# Minibinder mutations against an ISLre2 family transposase

The target is an ISLre2 family transposase from Aerococcaceae, possibly a single domain of it.

Target sequence: MNIVTQVMQEISKMMTDLYHQAIQGEVDFSTCIKTIRDTMRQLSVDLGEDLCATIEESLFKSPGRKARYRVHRSHDEKTVSTLIGDIKLSRRYYKDKQTGEFCYLLDDYLSLTPHQRVDLDLEAAIYEKASYK

Starting binder: DDDDEWEKILLMILLALLLAMSFFKRVFKDLKREARRNSGGDGDDGEEKEKEAMRKMAIFFFFFFLFFDELLEELEREYEEEQRERRRRRRD

In silico complex, binder last:
Amino acid sequence: MNIVTQVMQEISKMMTDLYHQAIQGEVDFSTCIKTIRDTMRQLSVDLGEDLCATIEESLFKSPGRKARYRVHRSHDEKTVSTLIGDIKLSRRYYKDKQTGEFCYLLDDYLSLTPHQRVDLDLEAAIYEKASYK
Amino acid sequence: DDDDEWEKILLMILLALLLAMSFFKRVFKDLKREARRNSGGDGDDGEEKEKEAMRKMAIFFFFFFLFFDELLEELEREYEEEQRERRRRRRD
Repeated sequence: MNIVTQVMQEISKMMTDLYHQAIQGEVDFSTCIKTIRDTMRQLSVDLGEDLCATIEESLFKSPGRKARYRVHRSHDEKTVSTLIGDIKLSRRYYKDKQTGEFCYLLDDYLSLTPHQRVDLDLEAAIYEKASYK
Repeated sequence: DDDDEWEKILLMILLALLLAMSFFKRVFKDLKREARRNSGGDGDDGEEKEKEAMRKMAIFFFFFFLFFDELLEELEREYEEEQRERRRRRRD
């Protein structure tokens, strides 16, 4: 099942459960709102992780990557702090065939730096880069 | 009775979101069907267009949830301020 379908199913289930609890007086306003917000933030993180994984695979499969870079290491994890939570990236570490220098193409594509950016606004980067092929 | 008004607001939000989710499910199904029809149903081309539709929906939900979280935060703040004001009025 794809992530979009999972998100829609999880939201629908949560809202149905909260609605029934609310009409029965089993949940107060603050608890209900907090539950919705916590769930939506977690789902946004899950979507962001999936979108970043999709971007990494697109970079990996691209002819420009194959012509210039070879994979040195796979499944290199990085956690990026955002306004909605920590987003875990699993990306490849590449070696430039011409210069011999190493890089993470995903980090460069999203304008992240490996040593300086812990709190980059990943949301804006995802929007700009993923809104076209 | 003030609590009854907030309960009504909560139920309206829950119902609106449930209806929105039902609508988004229909839109997503339609996007997937249109992608397959336009590509001729061929495996590679159809799979790529379906992945594009899926990516568009993922981006949409990502920003929809961020936007809605900001709205809920504002609503939560208004609720807390009203509860503080109710407490103040009871003391006076």

All structures and effects on binding here are computational calls from a model's view of the interface, not measurements.

## 1. Positions 24 and 55

This design puts lysine in place of binder Phe24, which grazes target Met8, and leucine in place of binder Arg55, which brushes target Leu51, Ala130 and Lys133.

The mutations are predicted to render the binder far less potent than the template, meaning the best design so far, and are dropped. No reliable complex emerges, and such light original contacts do not explain the large loss.

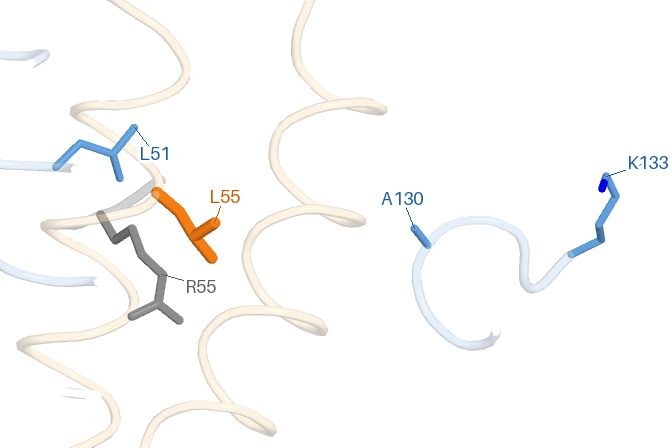
Leucine in place of binder Arg55 near target Leu51, Ala130 and Lys133, with the old side chain gray, the new one orange and target residues blue. The close-ups each come from a single predicted structure, whose polar contacts are dashed; some don't hold up in repeat predictions, and the text doesn't count them.

## 2. Positions 11, 18, 24 and 57

The binder takes phenylalanine in place of Leu11, asparagine in place of Leu18, methionine in place of Phe24 and glutamine in place of Met57. The old residues touch target Tyr19, Met15, Met8 (faintly) and Val4, respectively.

The computed binding outlook is strongly negative, and the template stands. The binder's placement becomes uncertain, perhaps because polar amides at 18 and 57 suit their nonpolar partners poorly.

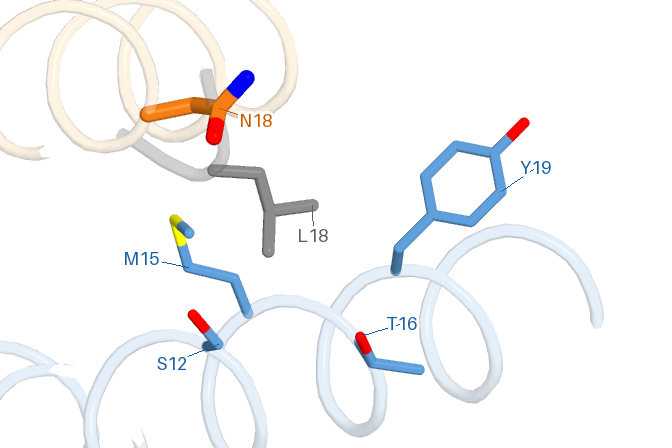
Asparagine in place of Leu18, with target Ser12, Met15, Thr16 and Tyr19.

## 3. Positions 61, 62 and 66

Here glutamate goes in place of Phe61, asparagine in place of Phe62 and methionine in place of Leu66. Phe61 rests on target Val4 and Met8, Phe62 on target Ser44, Gly48 and Glu123, and Leu66 on that same glutamate.

The prediction flags this design as probably far looser than the template, so it is discarded. It has no dependable docking position. Trading adjacent aromatic rings for polar groups likely removes much hydrophobic burial.

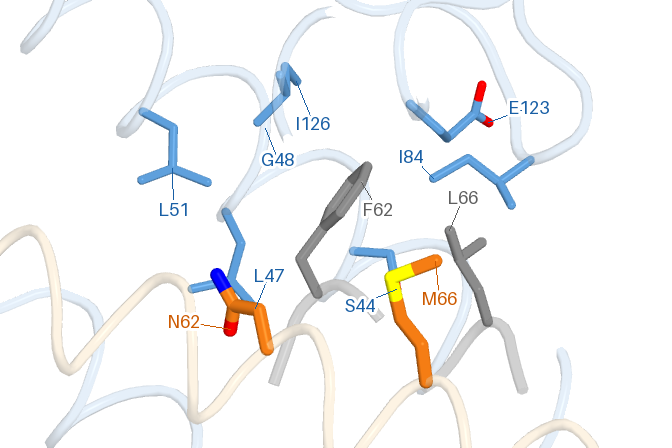
Asparagine in place of Phe62 and methionine in place of Leu66, overlaid on the template's pose near target Ser44, Leu47, Ile84 and Glu123.

## 4. Positions 15 and 25

The binder receives methionine in place of Leu15, which has no lasting target contact, and histidine in place of Lys25, which lies against target Met8 and hydrogen-bonds to target Ser12.

Looking at this pair, the predicted binding verdict is favorable, and the design becomes the template. The new methionine reaches target Tyr19, His25 only skims target Met8, and binder Ile59 picks up target Ser131. Added packing may outweigh the lost hydrogen bond, though neither mutation is tested alone.

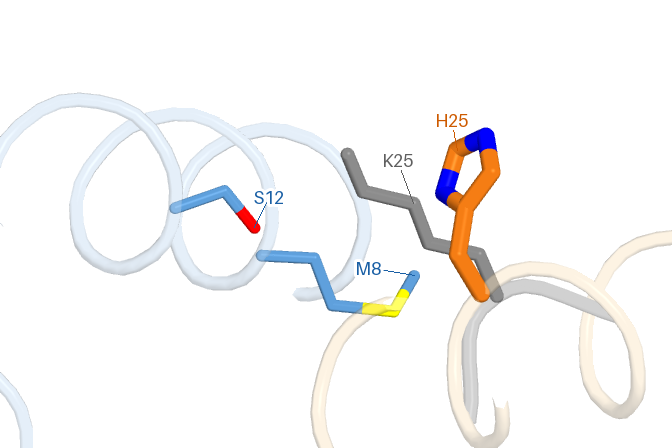
Histidine in place of Lys25, with target Met8 and Ser12.

## 5. Positions 65, 66 and 76

This design has leucine in place of Phe65, histidine in place of Leu66 and leucine in place of Glu76. Phe65 nestles among target Val7, Met40, Leu43 and Leu47, and Leu66 meets target Ile84 and Glu123. Glu76 touches target Ile33 and forms a salt bridge with target Arg37.

The modelled verdict is sharply reduced binding, leaving the template unchanged. No convincing complex forms. An underfilled pocket at 65 and a lost charge pair at 76 could both contribute.

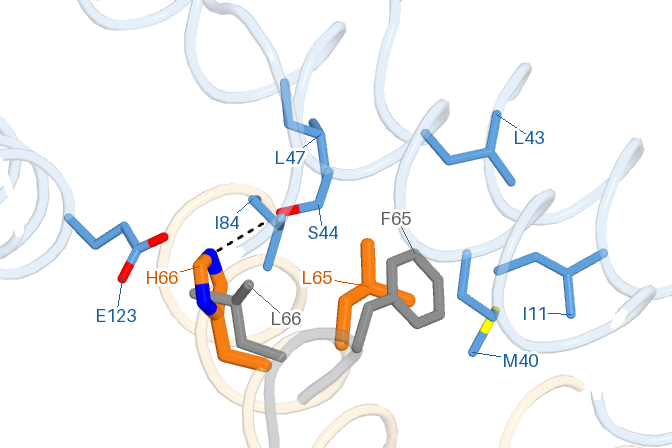
Leucine in place of Phe65 and histidine in place of Leu66, with target Met40, Leu43, Leu47, Ile84 and Glu123.

## 6. Positions 55, 69 and 75

The mutations are glutamine in place of Arg55, phenylalanine in place of Asp69 and asparagine in place of Leu75. In the template, Arg55 hydrogen-bonds to the backbone of target Ala130 and touches target Lys133. Asp69 forms salt bridges with target Arg37 and Arg41, and Leu75 leans on target Phe29.

These changes are expected to make the binder much less potent and are not kept. Its position is unresolved. One plausible cause is that phenylalanine cannot balance the target arginines' charge.

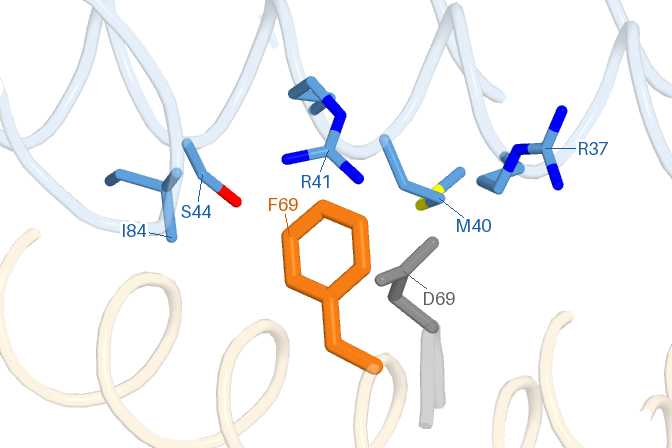
Phenylalanine in place of Asp69, with target Arg37, Met40 and Arg41.

## 7. Positions 7, 61, 68 and 72

The binder gets glutamine in place of Glu7, tyrosine in place of Phe61, leucine in place of Phe68 and asparagine in place of Leu72. Glu7 grazes target Ala22, Phe61 contacts target Val4 and Met8, and Phe68 covers target Met40. Leu72 sits against target Ile33, Ile36 and Arg37.

The predicted binding outlook is very poor, and the template stays. With no trustworthy complex, the cause is uncertain, but asparagine seems ill suited to the isoleucines facing position 72.

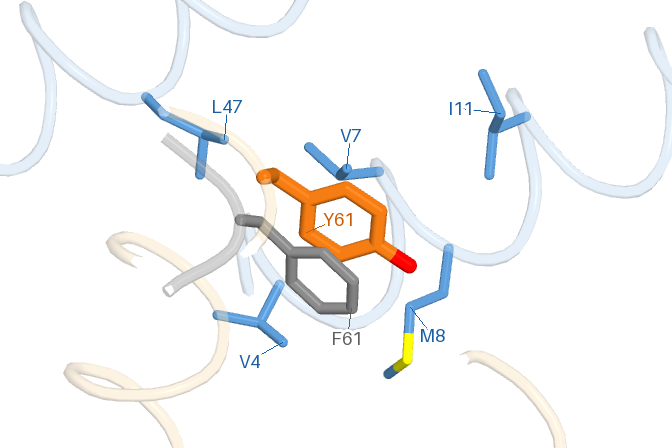
Tyrosine in place of Phe61, overlaid on the template's pose near target Val4, Val7, Met8 and Leu47.

## 8. Positions 57, 69 and 79

This design carries tyrosine in place of Met57, tryptophan in place of Asp69 and isoleucine in place of Tyr79. Met57 touches target Val4, Asp69 pairs with target Arg37 and Arg41, and Tyr79 lies on target Phe29.

Modelling flags it as probably much looser than the template, and it is set aside. The binder finds no clear position. As in design 6, losing the salt bridges at 69 is a reasonable suspect, though extra bulk may also matter.

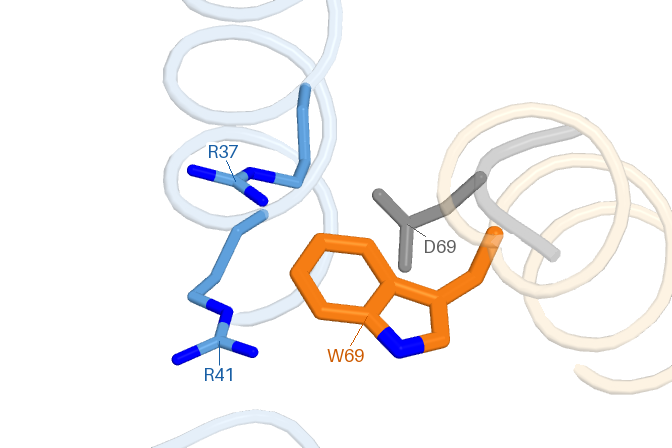
Tryptophan in place of Asp69, with target Arg37 and Arg41.

## 9. Positions 18, 54 and 70

Here alanine goes in place of Leu18, glutamate in place of Met54 and lysine in place of Glu70. Leu18 contacts target Met15 and Tyr19, Met54 touches target Asn2, and Glu70 has no regular partner on the target.

For this set, the computed binding verdict is favorable, making it the new template. Glu54 adds a hydrogen bond to target Asn2, Ala18 keeps only target Met15, and Lys70 stays clear of the target. Binder Met21 gains target Met8 and Met15, while binder Leu14 loses target Cys32. The new bond may help, and the small alanine may let the first helix settle differently.

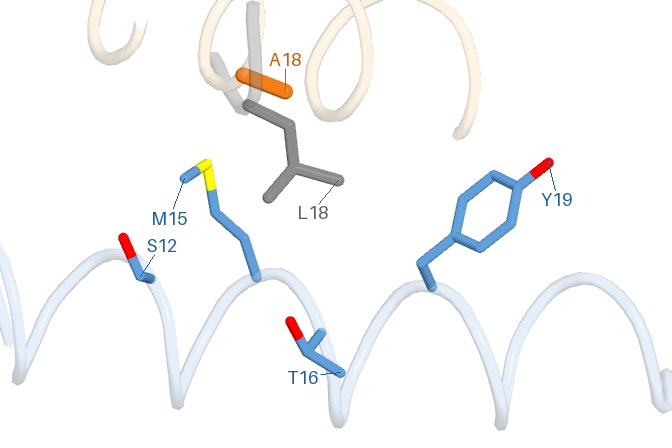
Alanine in place of Leu18, with target Ser12, Met15, Thr16 and Tyr19.

## 10. Positions 11, 28, 63 and 67

The binder takes phenylalanine in place of Leu11, tyrosine in place of Phe28, isoleucine in place of Phe63 and lysine in place of Phe67. Leu11 meets target Tyr19, Phe28 meets target Val4 and Met8, and Phe63 meets target Glu123 and Tyr127. Phe67 makes no consistent target contact.

The predicted verdict is improved binding, and all four mutations enter the template. Phe11 spans target Tyr19, Ala22 and Ile23, while Tyr28 keeps the old packing and hydrogen-bonds to target Asn2. Ile63 retains only target Tyr127, Lys67 stays free, and binder Phe61 gains target Leu47.

Wider nonpolar coverage and the added bond are plausible contributors. Phe11 also appears in design 2, whose loss therefore probably involves its other mutations.

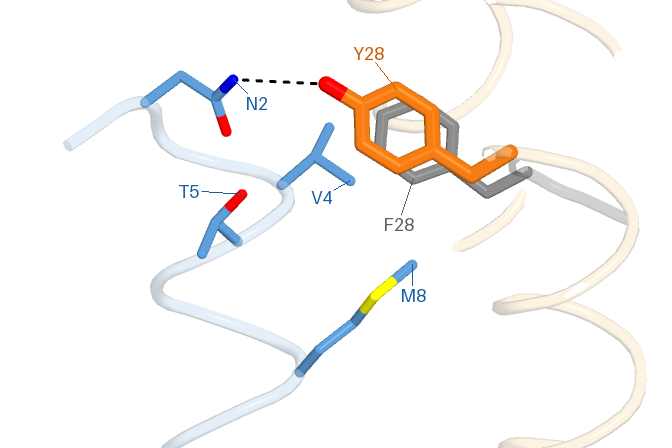
Tyrosine in place of Phe28, with target Asn2, Val4, Thr5 and Met8.

## 11. Positions 57 and 65

This design puts isoleucine in place of both Met57, which touches target Val4, and Phe65, which is surrounded by target Val7, Ile11, Met40, Leu43 and Leu47.

The pair may render the binder less potent in the model, so the template is retained. Ile57 hardly reaches target Val4, and Ile65 contacts only target Met40 and Ser44. Binder Lys67 gains a salt bridge to target Glu123, but binder residues 17, 28 and 54 lose packing. Isoleucine probably lacks the reach to fill the pocket at 65.

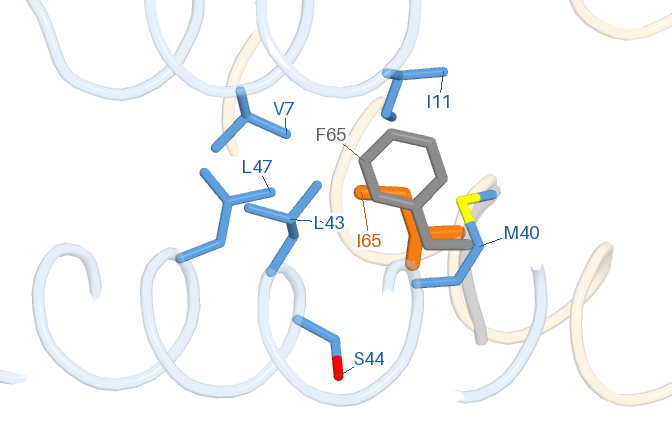
Isoleucine in place of Phe65, with target Val7, Ile11, Met40, Leu43, Ser44 and Leu47.

## 12. Positions 10, 25, 66 and 73

The mutations are aspartate in place of Leu10, leucine in place of His25, glutamate in place of Leu66 and lysine in place of Glu73. Leu10 rests on target Phe29 and Cys32, and His25 skims target Met8. Leu66 touches target Ser44, Ile84 and Glu123, and Glu73 touches target Arg37.

The modelled binding outlook is strongly negative, and none is carried forward. No credible arrangement emerges. Asp10 would put charge on a nonpolar patch, while Glu66 and Lys73 could each face a like charge.

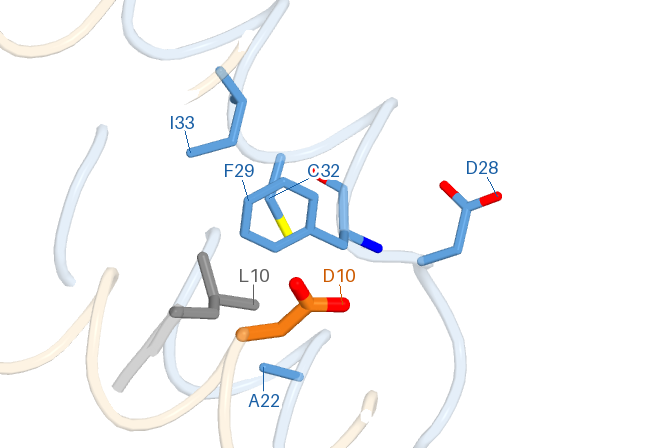
Aspartate in place of Leu10, overlaid on the template's pose near target Phe29, Cys32 and Ile33.

## 13. Positions 11, 21, 61 and 75

The binder receives leucine in place of Phe11, glutamine in place of Met21, tyrosine in place of Phe61 and glycine in place of Leu75. Phe11 covers target Tyr19, Ala22 and Ile23, and Met21 covers target Met8, Ile11 and Met15. Phe61 contacts target Val4, Val7, Met8 and Leu47, and Leu75 contacts target Phe29.

The prediction flags this design as probably looser, so the template stands. Leu11 holds only target Tyr19, Tyr61 loses target Val4 and Leu47, and Gly75 leaves the interface. Gln21 still touches target Ile11 and hydrogen-bonds to target Ser12 and the Met8 backbone. These bonds apparently do not repay the lost packing.

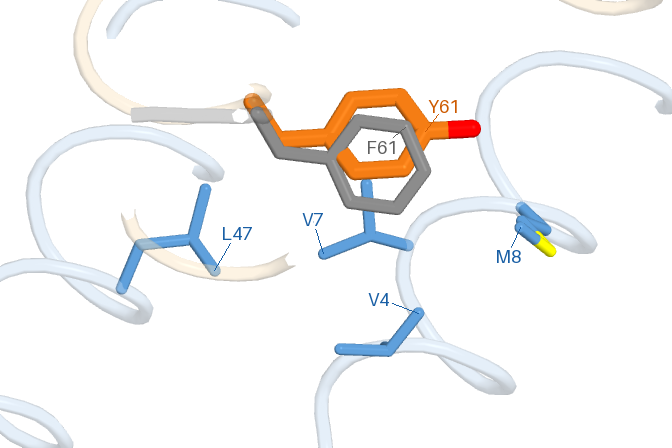
Tyrosine in place of Phe61, with target Val4, Val7, Met8 and Leu47.

## 14. Positions 18, 61, 65 and 72

This design has tyrosine in place of Ala18, isoleucine in place of Phe61, tryptophan in place of Phe65 and aspartate in place of Leu72. Ala18 brushes target Met15, the phenylalanines share the target surface around Val7 and Leu47, and Leu72 meets target Ile33, Ile36 and Arg37.

Looking at these mutations, the computed verdict is very unfavorable, and they are dropped. The binder cannot be placed reliably. Larger rings may crowd positions 18 and 65, and Asp72 would bring charge against the target's isoleucines.

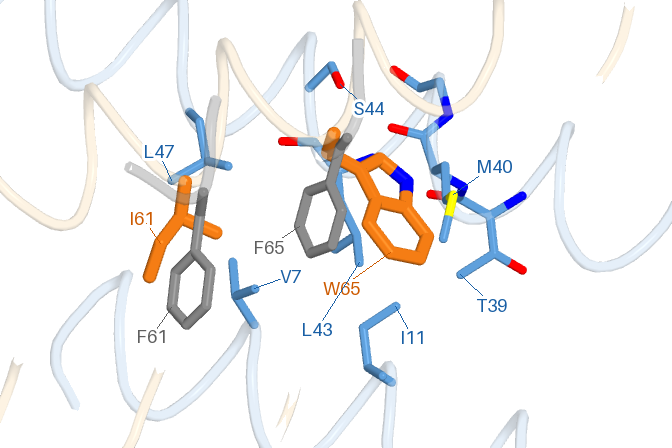
Tryptophan in place of Phe65 and isoleucine in place of Phe61, overlaid on the template's pose near target Val7, Ile11, Met40 and Leu47.

## 15. Positions 10, 13, 62 and 69

Here glutamate goes in place of Leu10, valine in place of Ile13, leucine in place of Phe62 and arginine in place of Asp69. Leu10 touches target Phe29 and Cys32, and Ile13 grazes target Ile33 and Ile36. Phe62 fits among target Ser44, Leu47, Gly48, Leu51, Glu123 and Ile126, while Asp69 pairs with target Arg37 and Arg41.

The predicted verdict is greatly reduced binding, and the template is kept. The binder shifts, losing its hold on target Tyr127 and its hydrogen bond to target Ala130. Glu10 retains target Phe29 and Val13 rests on target Ile33, but Leu62 reaches only target Ser44, and Arg69 sits close to target Arg41. A poorly filled pocket and charge repulsion are likely causes.

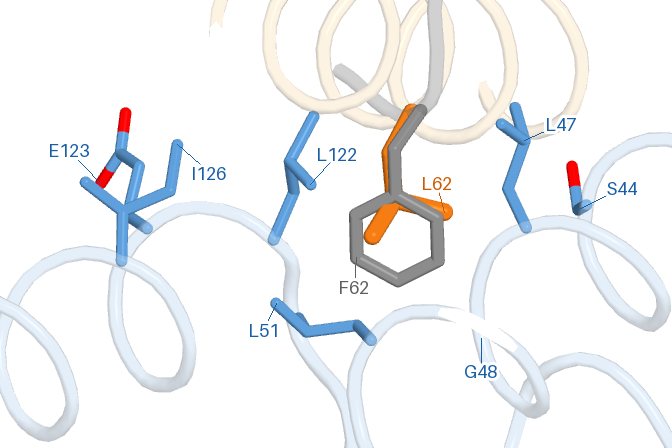
Leucine in place of Phe62, with target Ser44, Leu47, Gly48, Leu51, Glu123 and Ile126.

## 16. Positions 55, 66 and 72

The binder takes asparagine in place of Arg55 and lysine in place of both Leu66 and Leu72. Arg55 hydrogen-bonds to the target's Ala130 backbone, Leu66 touches target Ser44, Ile84 and Glu123, and Leu72 touches target Ile33, Ile36 and Arg37.

The mutations are expected to leave the binder far less potent and are not adopted. No well-defined complex results. Asparagine may be too short to reach that backbone, and both lysines bring charge to partly nonpolar sites.

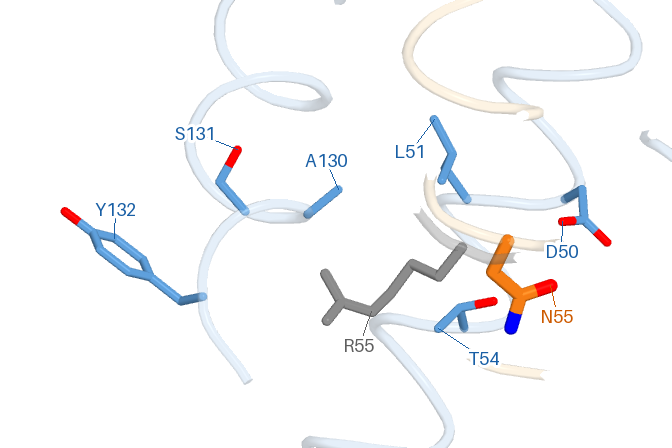
Asparagine in place of Arg55, overlaid on the template's pose near target Leu51, Ala130 and Ser131.

## 17. Positions 28 and 79

This design puts glutamine in place of Tyr28 and phenylalanine in place of Tyr79. Tyr28 hydrogen-bonds to target Asn2 and lies on target Val4 and Met8, while Tyr79 rests on target Phe29.

The computed binding outlook is likely negative, so the template stays. Gln28 makes only a hydrogen bond to target Thr5, and Phe79 keeps the old contact. Binder Phe61 and Phe62 lose target Leu47, and binder Leu75 loses target Phe29. The missing ring at 28 seems the likelier cause, though it is not tested alone.

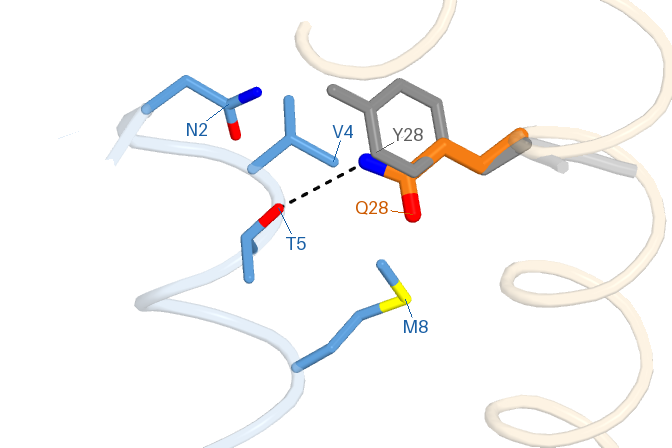
Glutamine in place of Tyr28, with target Asn2, Val4, Thr5 and Met8.

## The best design

Design 10, which also carries the mutations of designs 4 and 9, is best overall. It is predicted to bind far better than the starting binder, with a confidently modelled interface.

Final binder: DDDDEWEKILFMILMALALAMSFFHRVYKDLKREARRNSGGDGDDGEEKEKEAERKMAIFFFIFFLKFDKLLEELEREYEEEQRERRRRRRD

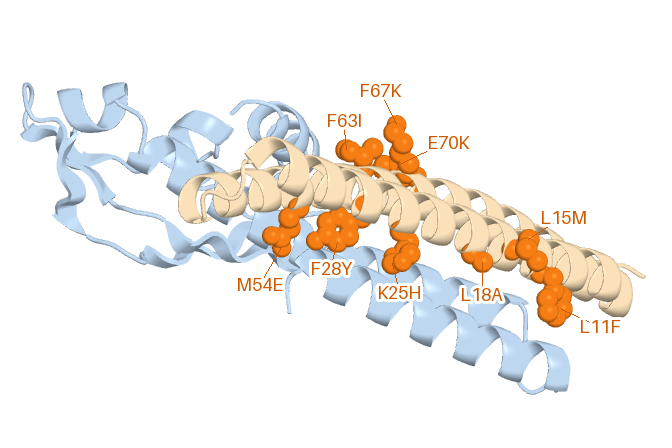
The final complex, with the target pale blue, the binder pale orange and side chains that differ from the start as orange spheres.

## What the predictions favor

Because every design combines mutations, preferences at single positions are inferences. The predictions favor a hydrophobic center on the binder's second helix: Phe61 against target Val4 and Met8, Phe62 near target Leu47 and Leu51, and Phe65 among target Val7, Ile11 and Met40. Leucines at binder positions 66 and 72 extend this surface, and Leu75 and Tyr79 cover target Phe29. On the binder's first helix, the favored residues are nonpolar Leu10 and Met21, a small Ala18, and rings at 11 and 28.

The favored polar contacts are binder Asp69 with target Arg37 and Arg41, binder Glu76 with target Arg37, binder Arg55 with the target's Ala130 backbone, and binder Tyr28 with target Asn2.

The predictions argue against replacing the central phenylalanines, putting polar or charged groups at binder positions 10, 66 and 72, or removing the negative charge at 69. New hydrogen bonds appear most useful when the surrounding nonpolar packing is preserved.